How does a small helical protein hold on to a surface made largely of loops, where aromatic rings that need covering lie beside polar groups that need partners? That was the problem posed by this site on alkyl hydroperoxide reductase E from Actinomycetes. All the structures and outcomes here came from a predictive model, and real binding may differ.

The target had this sequence: MAVGAGDVAPDFELPDQHGAPVRLSSVLAGGTPVVLVFYPLAFSGVCAAELSELRDALPRFTAAGARLLTVSVDSVFAHRAWADREGYEFPMLSDFWPHGEVAASYGVFDDEKGVALRGTFVIACDGVVRWAVVNPIPSARDAGEYLTVLAELS

The starting minibinder, 92 residues long, had this one: GLEPFEEFVDALRYLVENWDKGPYNPRKSIWGMDPDEALEWISNQSDGFFEAIDEAIESGKLDREKLERLKEEAKELAEKMLEFAREEKAEQ

Co-folded model of the target and the binder:
């Protein structure tokens, strides 16, 4: 069952595309709400469209005082190569090993396909999920909704 | 550091050593990927790894002998994983 609004966000620590560990609770303790975006795979067309939208909107997330974190089952090395090619500067966290463990803890791991669904969670500084959407693998999300939710946090 | 390279190789080794266990291997069932997608995914991770480890070797900042061993082992493991995915495709 997927994590939803009102739930405590499961904590995790995952490496970003540079191998640096990122722990959710540490980011939240710094006073920064998190927009956490799971996606199936690097280099796929729908995922590229979504992450390029996030790249282009990154200044708006920063202006809203939020930290954008993305997660897929790809290795840090695939994330690094993809980020370098596309100019993605937000953290791309690797759920490669144990495979999909963090996506599963959020209830968004599709164990028949071995990848994450398109789940987005807006997490307040107290660690409580304020908003969530989970789209099936073919269906792109709308980043504008994340920004709207962030504007409502206070 | 060496840790991201070592961790990648350790994960590949685990997957190769447990691939042929069929219904007894929860990692195989967790992967679930269509064989064509698995082939592409394995290739993408491997290509990224080889680019990164070659850069590390060229930099001279880390133990070259250890990096070369990790690179050779990763090559062998990735080849085995591709072979397994091809065999699963042929059985469809």
């Amino acid at each position: 069952m997927a994590v939803g609004a009102g739930d405590v966000a499961p904590d995790f620590e995952l490496p970003d595309q540079h191998g640096a560990p990122v722990r959710l609770s540490s980011v939240l303790a710094g006073g920064t709400p998190v927009v956490l975006v799971f996606y199936p795979l690097a280099f796929s067309g729908v995922c590229a469209a979504e992450l390029s939208e996030l790249r282009d909107a990154l200044p708006r997330f920063t202006a809203a005082g939020a930290r954008l974190l993305t997660v897929s089952v790809d290795s840090v090395f695939a994330h690094r190569a993809w980020a370098d090619r596309e100019g993605y500067e937000f953290p791309m966290l690797s759920d490669f090993w144990p495979h999909g463990e963090v996506a599963a803890s959020y209830g968004v791991f599709d164990d028949e396909k071995g990848v994450a669904l398109r789940g987005t969670f807006v997490i307040a500084c107290d660690g409580v999920v304020r908003w969530a959407v989970v789209n099936p693998i073919p269906s792109a999300r709308d980043a504008g909704e994340y920004l709207t939710v962030l504007a409502e946090l206070s | 550091g060496l840790e991201p390279f070592e961790e990648f190789v350790d994960a590949l080794r685990y997957l190769v050593e447990n691939w042929d266990k069929g219904p007894y291997n929860p990692r195989k069932s967790i992967w679930g990927m269509d064989p064509d997608e698995a082939l592409e995914w394995i290739s993408n991770q491997s290509d990224g790894f080889f680019e990164a480890i070659d850069e590390a070797i060229e930099s001279g900042k880390l133990d070259r002998e250890k990096l070369e061993r990790l690179k050779e082992e990763a090559k062998e493991l990735a080849e085995k994983m591709l072979e397994f995915a091809r065999e699963e495709k042929a059985e469809q």

Each candidate was made from the working design, the best-ranked sequence up to that point, and compared with it. Mutations were always in the binder.

We begin with F5L+W41N, which ranked far worse. In the first helix, F5 had rested on target F77. In the third, W41 had lain against target L41, V73, F96 and H99 and hydrogen-bonded to D74. The candidate could not be placed reliably. Two smaller side chains probably left too little surface covered, though either could have been responsible.

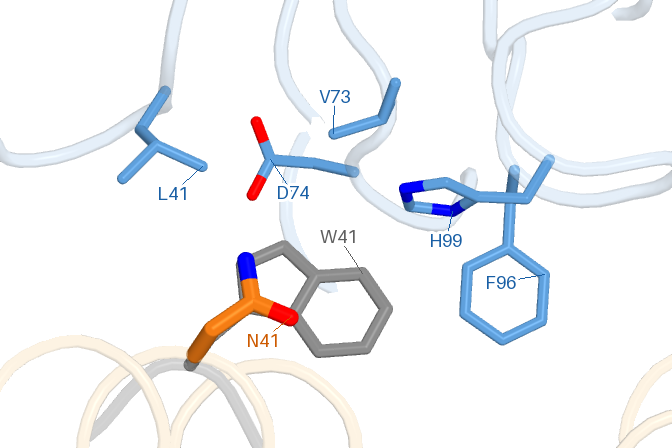
W41N is overlaid on the earlier pose, with the old side chain in gray, the new in orange, and target L41, V73, D74, F96 and H99 in blue. Each close-up shows one of several predicted models, with close polar atoms joined by dashes; some don't hold up in repeat predictions, and the text doesn't count them.

E7Q left computed binding about level. Neither glutamate nor glutamine kept a contact from this first-helix position, so the charge seemed unimportant. Binder P4 slipped off target F77 at no evident cost.

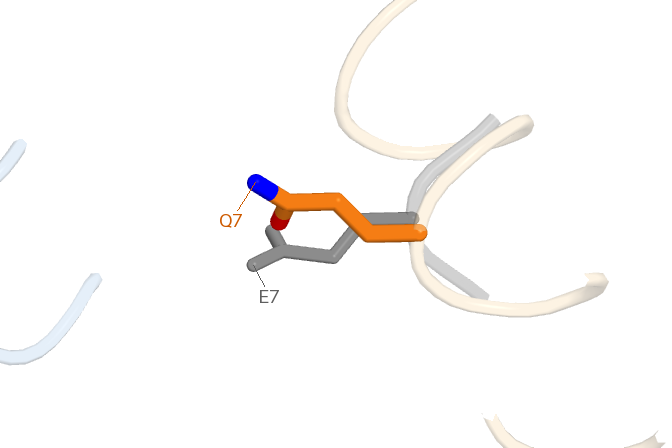
E7Q is shown with no target residue near enough to draw.

With L15Y, also in the first helix, computed binding went up. Leucine had touched only target W97. Tyrosine lay against F96, W97 and H99, hydrogen-bonding to the F96 backbone and to H99. A ring tipped with a hydroxyl plausibly suited this mixture of aromatic and polar groups. Although binder P4 again left target F77, this became the working design.

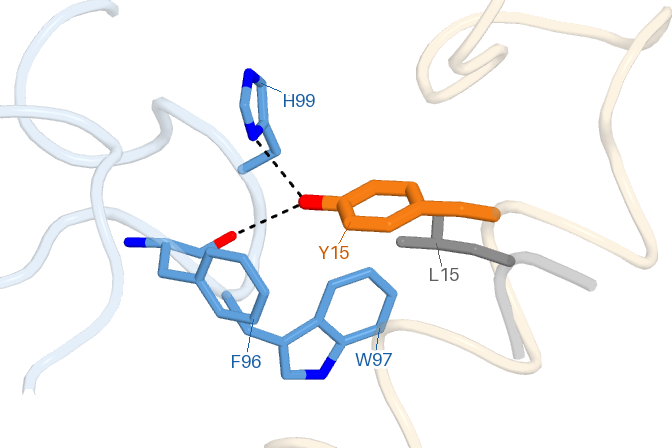
L15Y appears beside target F96, W97 and H99.

The calculation strongly disfavored Y15H+A52V. The shorter histidine kept only target W97 and lost the tyrosine's hydrogen bonds. In the third helix, valine met target F77 as alanine had. The losses at 15 offered one explanation, but valine is bulkier and less comfortable in a helix, and may have contributed.

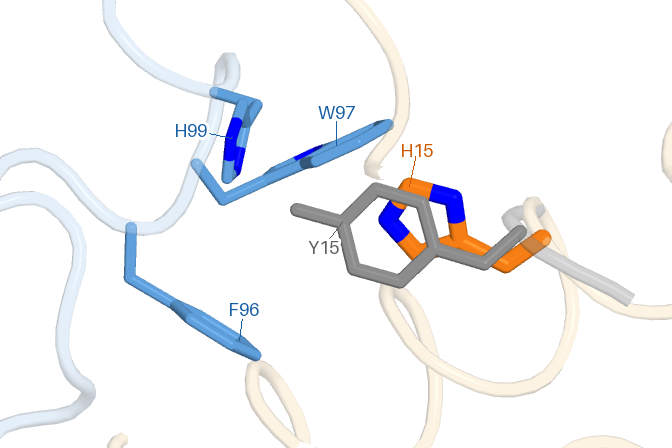
Y15H is drawn with target F96, W97 and H99.

I30R+M33R was expected to hurt. In the second helix, I30 had leaned on target H99, whereas arginine found no lasting partner. Loop residue M33 had grazed target L41, K113 and V115, and its replacement formed a salt bridge with E112. Apparently the new charge pair did not repay the loss of nonpolar contact.

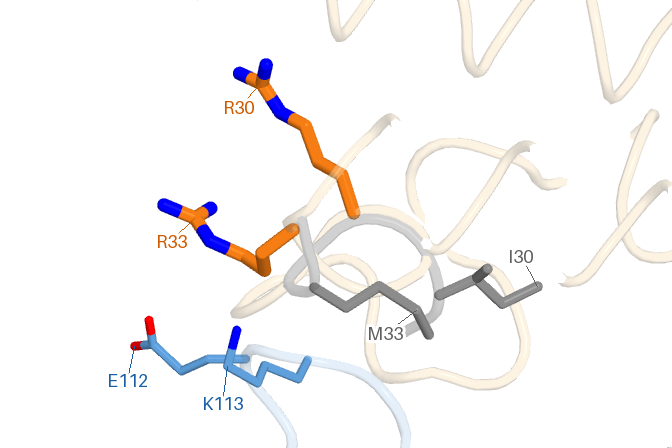
M33R and I30R are shown with target E112 and K113, the old binder overlaid on the new pose.

G48A+L62A was expected to help. Glycine 48, in the third helix, had scarcely reached target F77, while alanine settled against both F77 and A78. Loop position 62 had no regular contact before or after. The added methyl may have filled a gap and steadied the helix, but neither mutation was tried alone. Both joined L15Y in the working design.

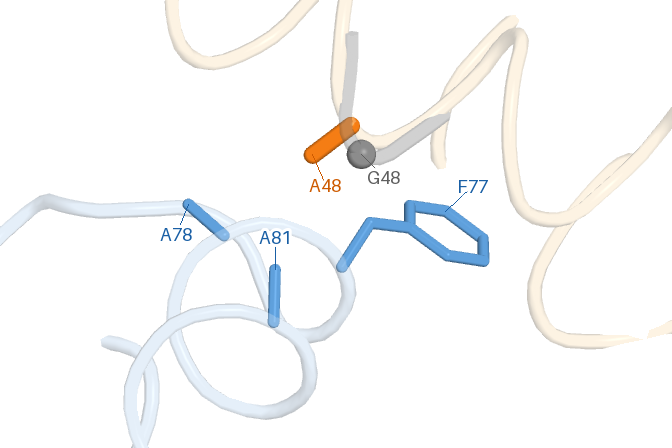
G48A appears with target F77, A78 and A81.

On this new background, E7Q ranked about the same and was not kept. Position 7 still had no steady partner. Elsewhere, binder Y15 gained a hydrogen bond to the backbone of target H99, and binder I30 touched that histidine, without moving the ranking.

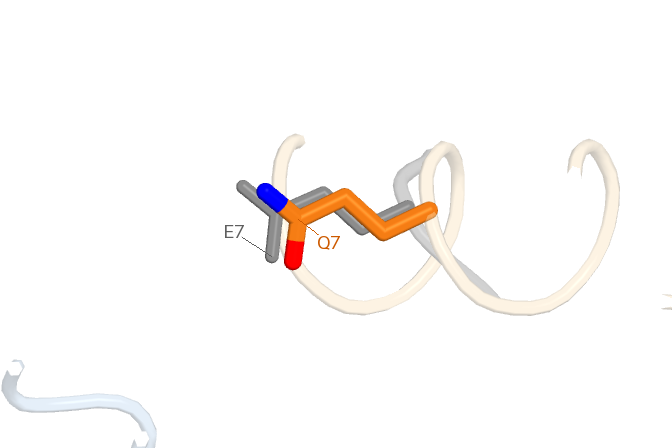
E7Q is drawn alone, with no target residue close by.

For E7Q+Q45N, computed binding fell sharply, and no dependable arrangement emerged. Q45, in the third helix, had hydrogen-bonded to target D74 and to both the side chain and backbone of S75. Since E7Q alone had been neutral, the comparison pointed to Q45N. Asparagine carries the same amide on an arm one carbon shorter, probably too short for this network.

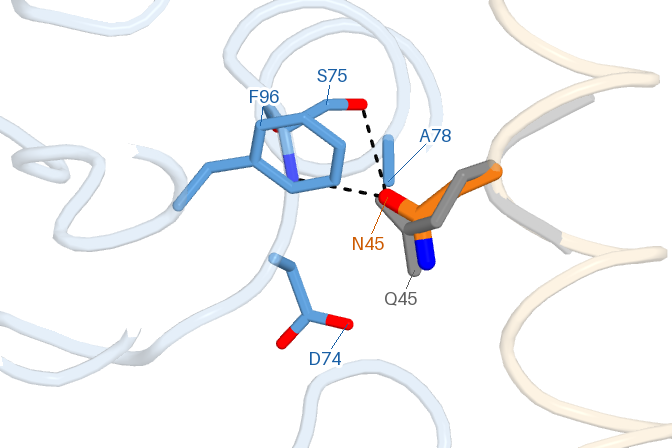
Q45N is shown among target D74, S75, A78 and F96.

P4Y+D10R, both in the first helix, ranked worse. Proline had sat against target F77, but tyrosine lay against target P15 and G19 instead. Position 10 held no contact with either charge. Leaving F77 may have mattered, though an effect of the charge reversal could not be excluded.

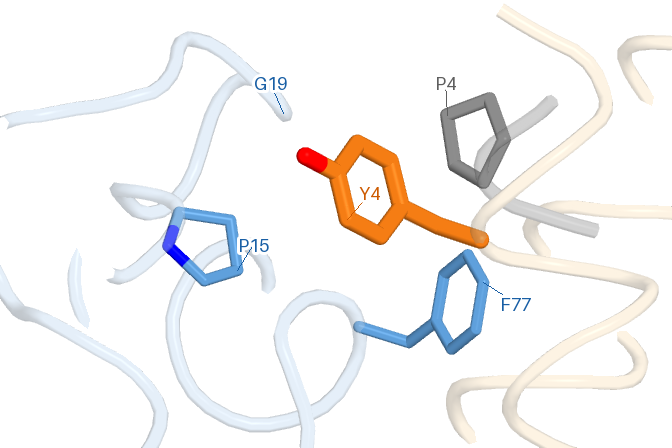
P4Y appears with target P15, G19 and F77.

The calculation was indifferent to G32N+M33F. At the end of the second helix, G32 had only brushed the target loop from D111 to G114. Asparagine hydrogen-bonded to the D111 backbone and touched E112, while phenylalanine met G114 as methionine had. Binder Y15 traded its hydrogen bond to the target F96 backbone for one to H99. The added contacts brought no net gain, and the working design stood.

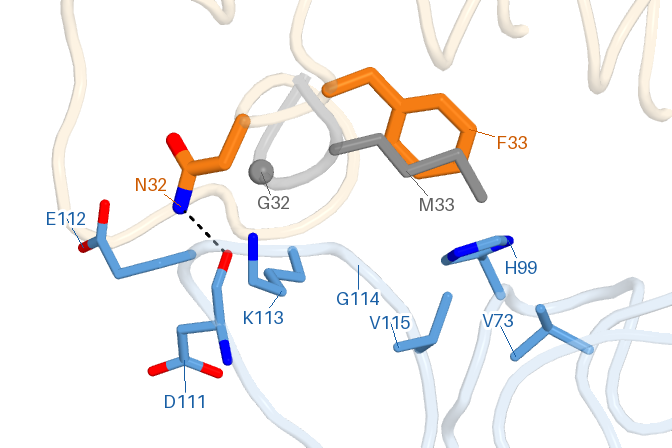
M33F and G32N are drawn with target V73, H99 and the loop from D111 to V115.

Y15L, a return to leucine, sent computed binding down. Target W97 stayed in contact, but the packing and backbone hydrogen bond with F96 disappeared, and binder N44 came away from target F43. This single mutation supported the earlier reading that tyrosine's reach and polar tip were useful here.

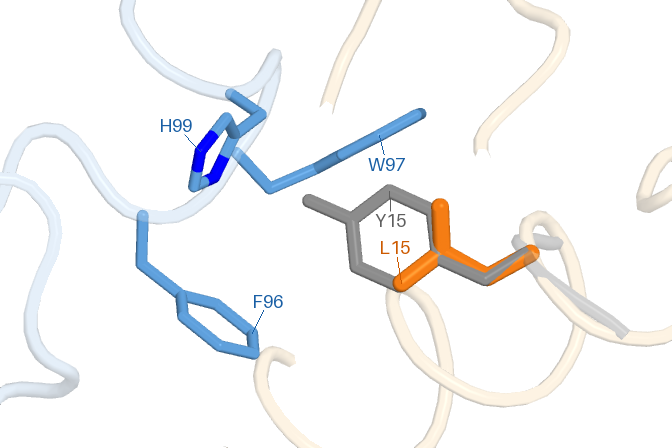
Y15L is shown beside target F96, W97 and H99.

F5W+F8S ranked far worse, with no trustworthy placement on the target. In the first helix, F8 had spanned target S75, F77 and F96, while F5 shared F77. Serine could hardly cover that surface, and tryptophan may have crowded it, but the two effects were not separated.

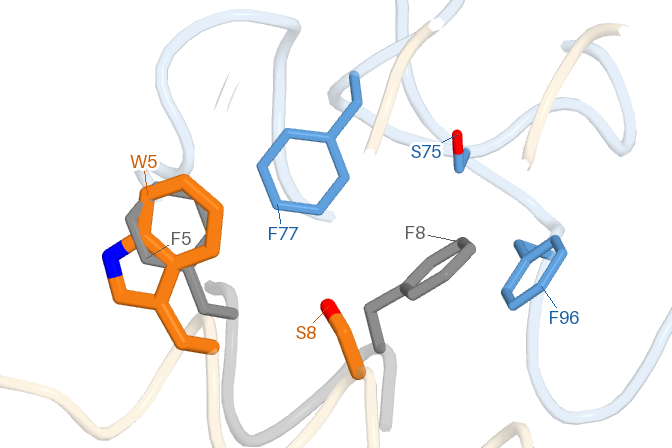
F8S and F5W are overlaid on the earlier pose with target S75, F77 and F96.

G32F made little difference to computed binding and was set aside. The ring rested on target D111 and E112, which glycine had only skimmed. As with asparagine, more contact earned nothing, perhaps because this charged loop was already well served by water.

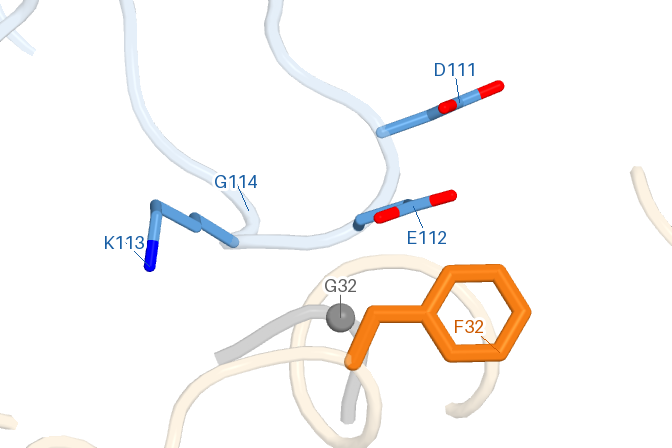
G32F appears beside target D111, E112, K113 and G114.

Y15F+S29K was heavily disfavored by the calculation. Phenylalanine stayed against target F96 and W97 but lacked the hydroxyl for the backbone hydrogen bond. In the second helix, S29 had lightly touched target H99, F109 and G114, and lysine now lay on F109 and formed a salt bridge with D111. The missing hydroxyl, the longer lysine or both could have caused the drop.

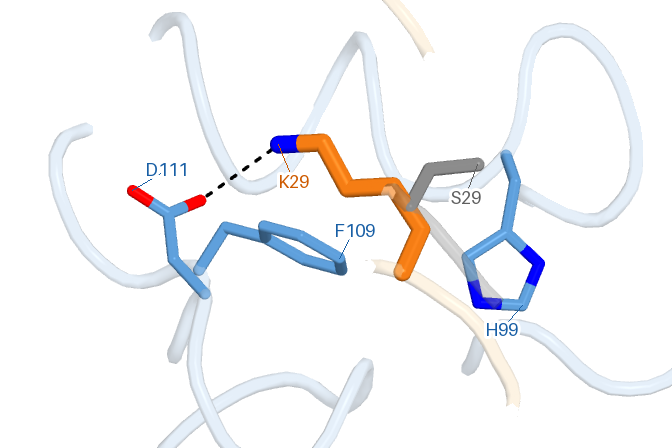
S29K is drawn with target H99, F109 and D111.

With Y15M+Q45Y, computed binding went down steeply, and the binder's position became uncertain. Methionine could not supply tyrosine's hydrogen bond to target F96, and a large ring at 45 was unlikely to reproduce glutamine's bonds to target D74 and S75. Two polar attachments had probably gone together.

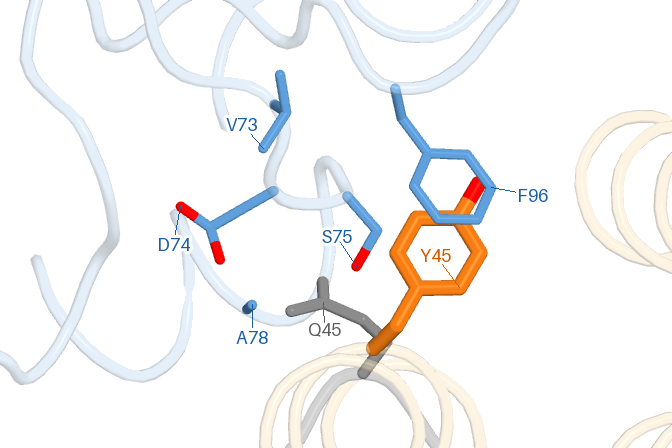
Q45Y is overlaid on the earlier pose among target V73, D74, S75, A78 and F96.

M33W+Q45T was expected to hurt badly. Tryptophan exchanged methionine's contact with target G114 for L41, K113 and I137, while threonine merely grazed target S75 and A78, without glutamine's hydrogen bonds. The binder shifted: its W41 lost target V73 and H99, and its A48 lost target A78, although its Y15 gained a hydrogen bond to H99. A short side chain at 45 may have loosened the fit, or the bulky ring may have displaced it.

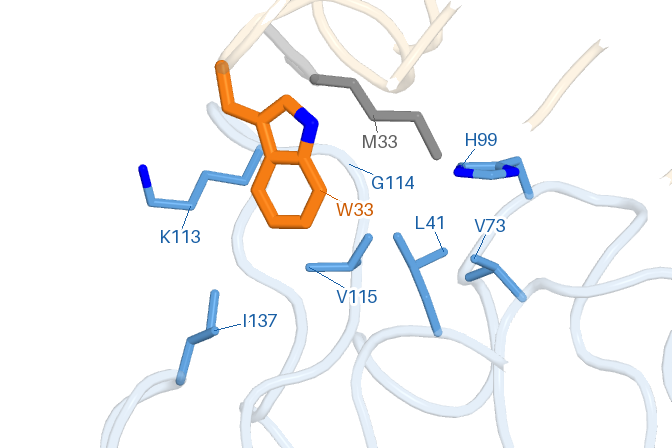
M33W is shown with target L41, V73, H99, K113, G114, V115 and I137.

The best design overall therefore carried L15Y+G48A+L62A. It ranked far better than the start, and its interface was predicted with confidence.

Its sequence was: GLEPFEEFVDALRYYVENWDKGPYNPRKSIWGMDPDEALEWISNQSDAFFEAIDEAIESGKADREKLERLKEEAKELAEKMLEFAREEKAEQ

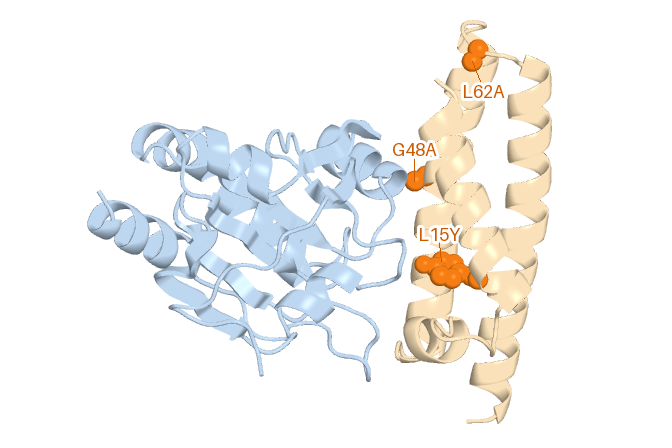
The whole final complex is shown with the target in pale blue, the binder in pale orange, and the side chains of L15Y, G48A and L62A as orange spheres.

So what did this target want? The predictions favored nonpolar cover for its aromatic rings. Binder P4, F5, F8, A48, F49 and A52 surrounded target F77, while binder A11, Y14 and Y15 covered target W97. Alanine was preferred to glycine at 48, at least alongside L62A.

Within that cover, they favored hydrogen bonds delivered at the proper reach: tyrosine at 15 to the target F96 backbone or H99, tryptophan at 41 packing broadly and bonding to target D74, and glutamine at 45 joining target D74 and S75.

They disfavored candidates that shrank the aromatics at 8 or 41, or replaced Y15 or Q45, although most of those mutations came in pairs. Removing the charge at 7 gained nothing, and no candidate that added packing or a salt bridge along the target's D111 to G114 loop raised predicted binding.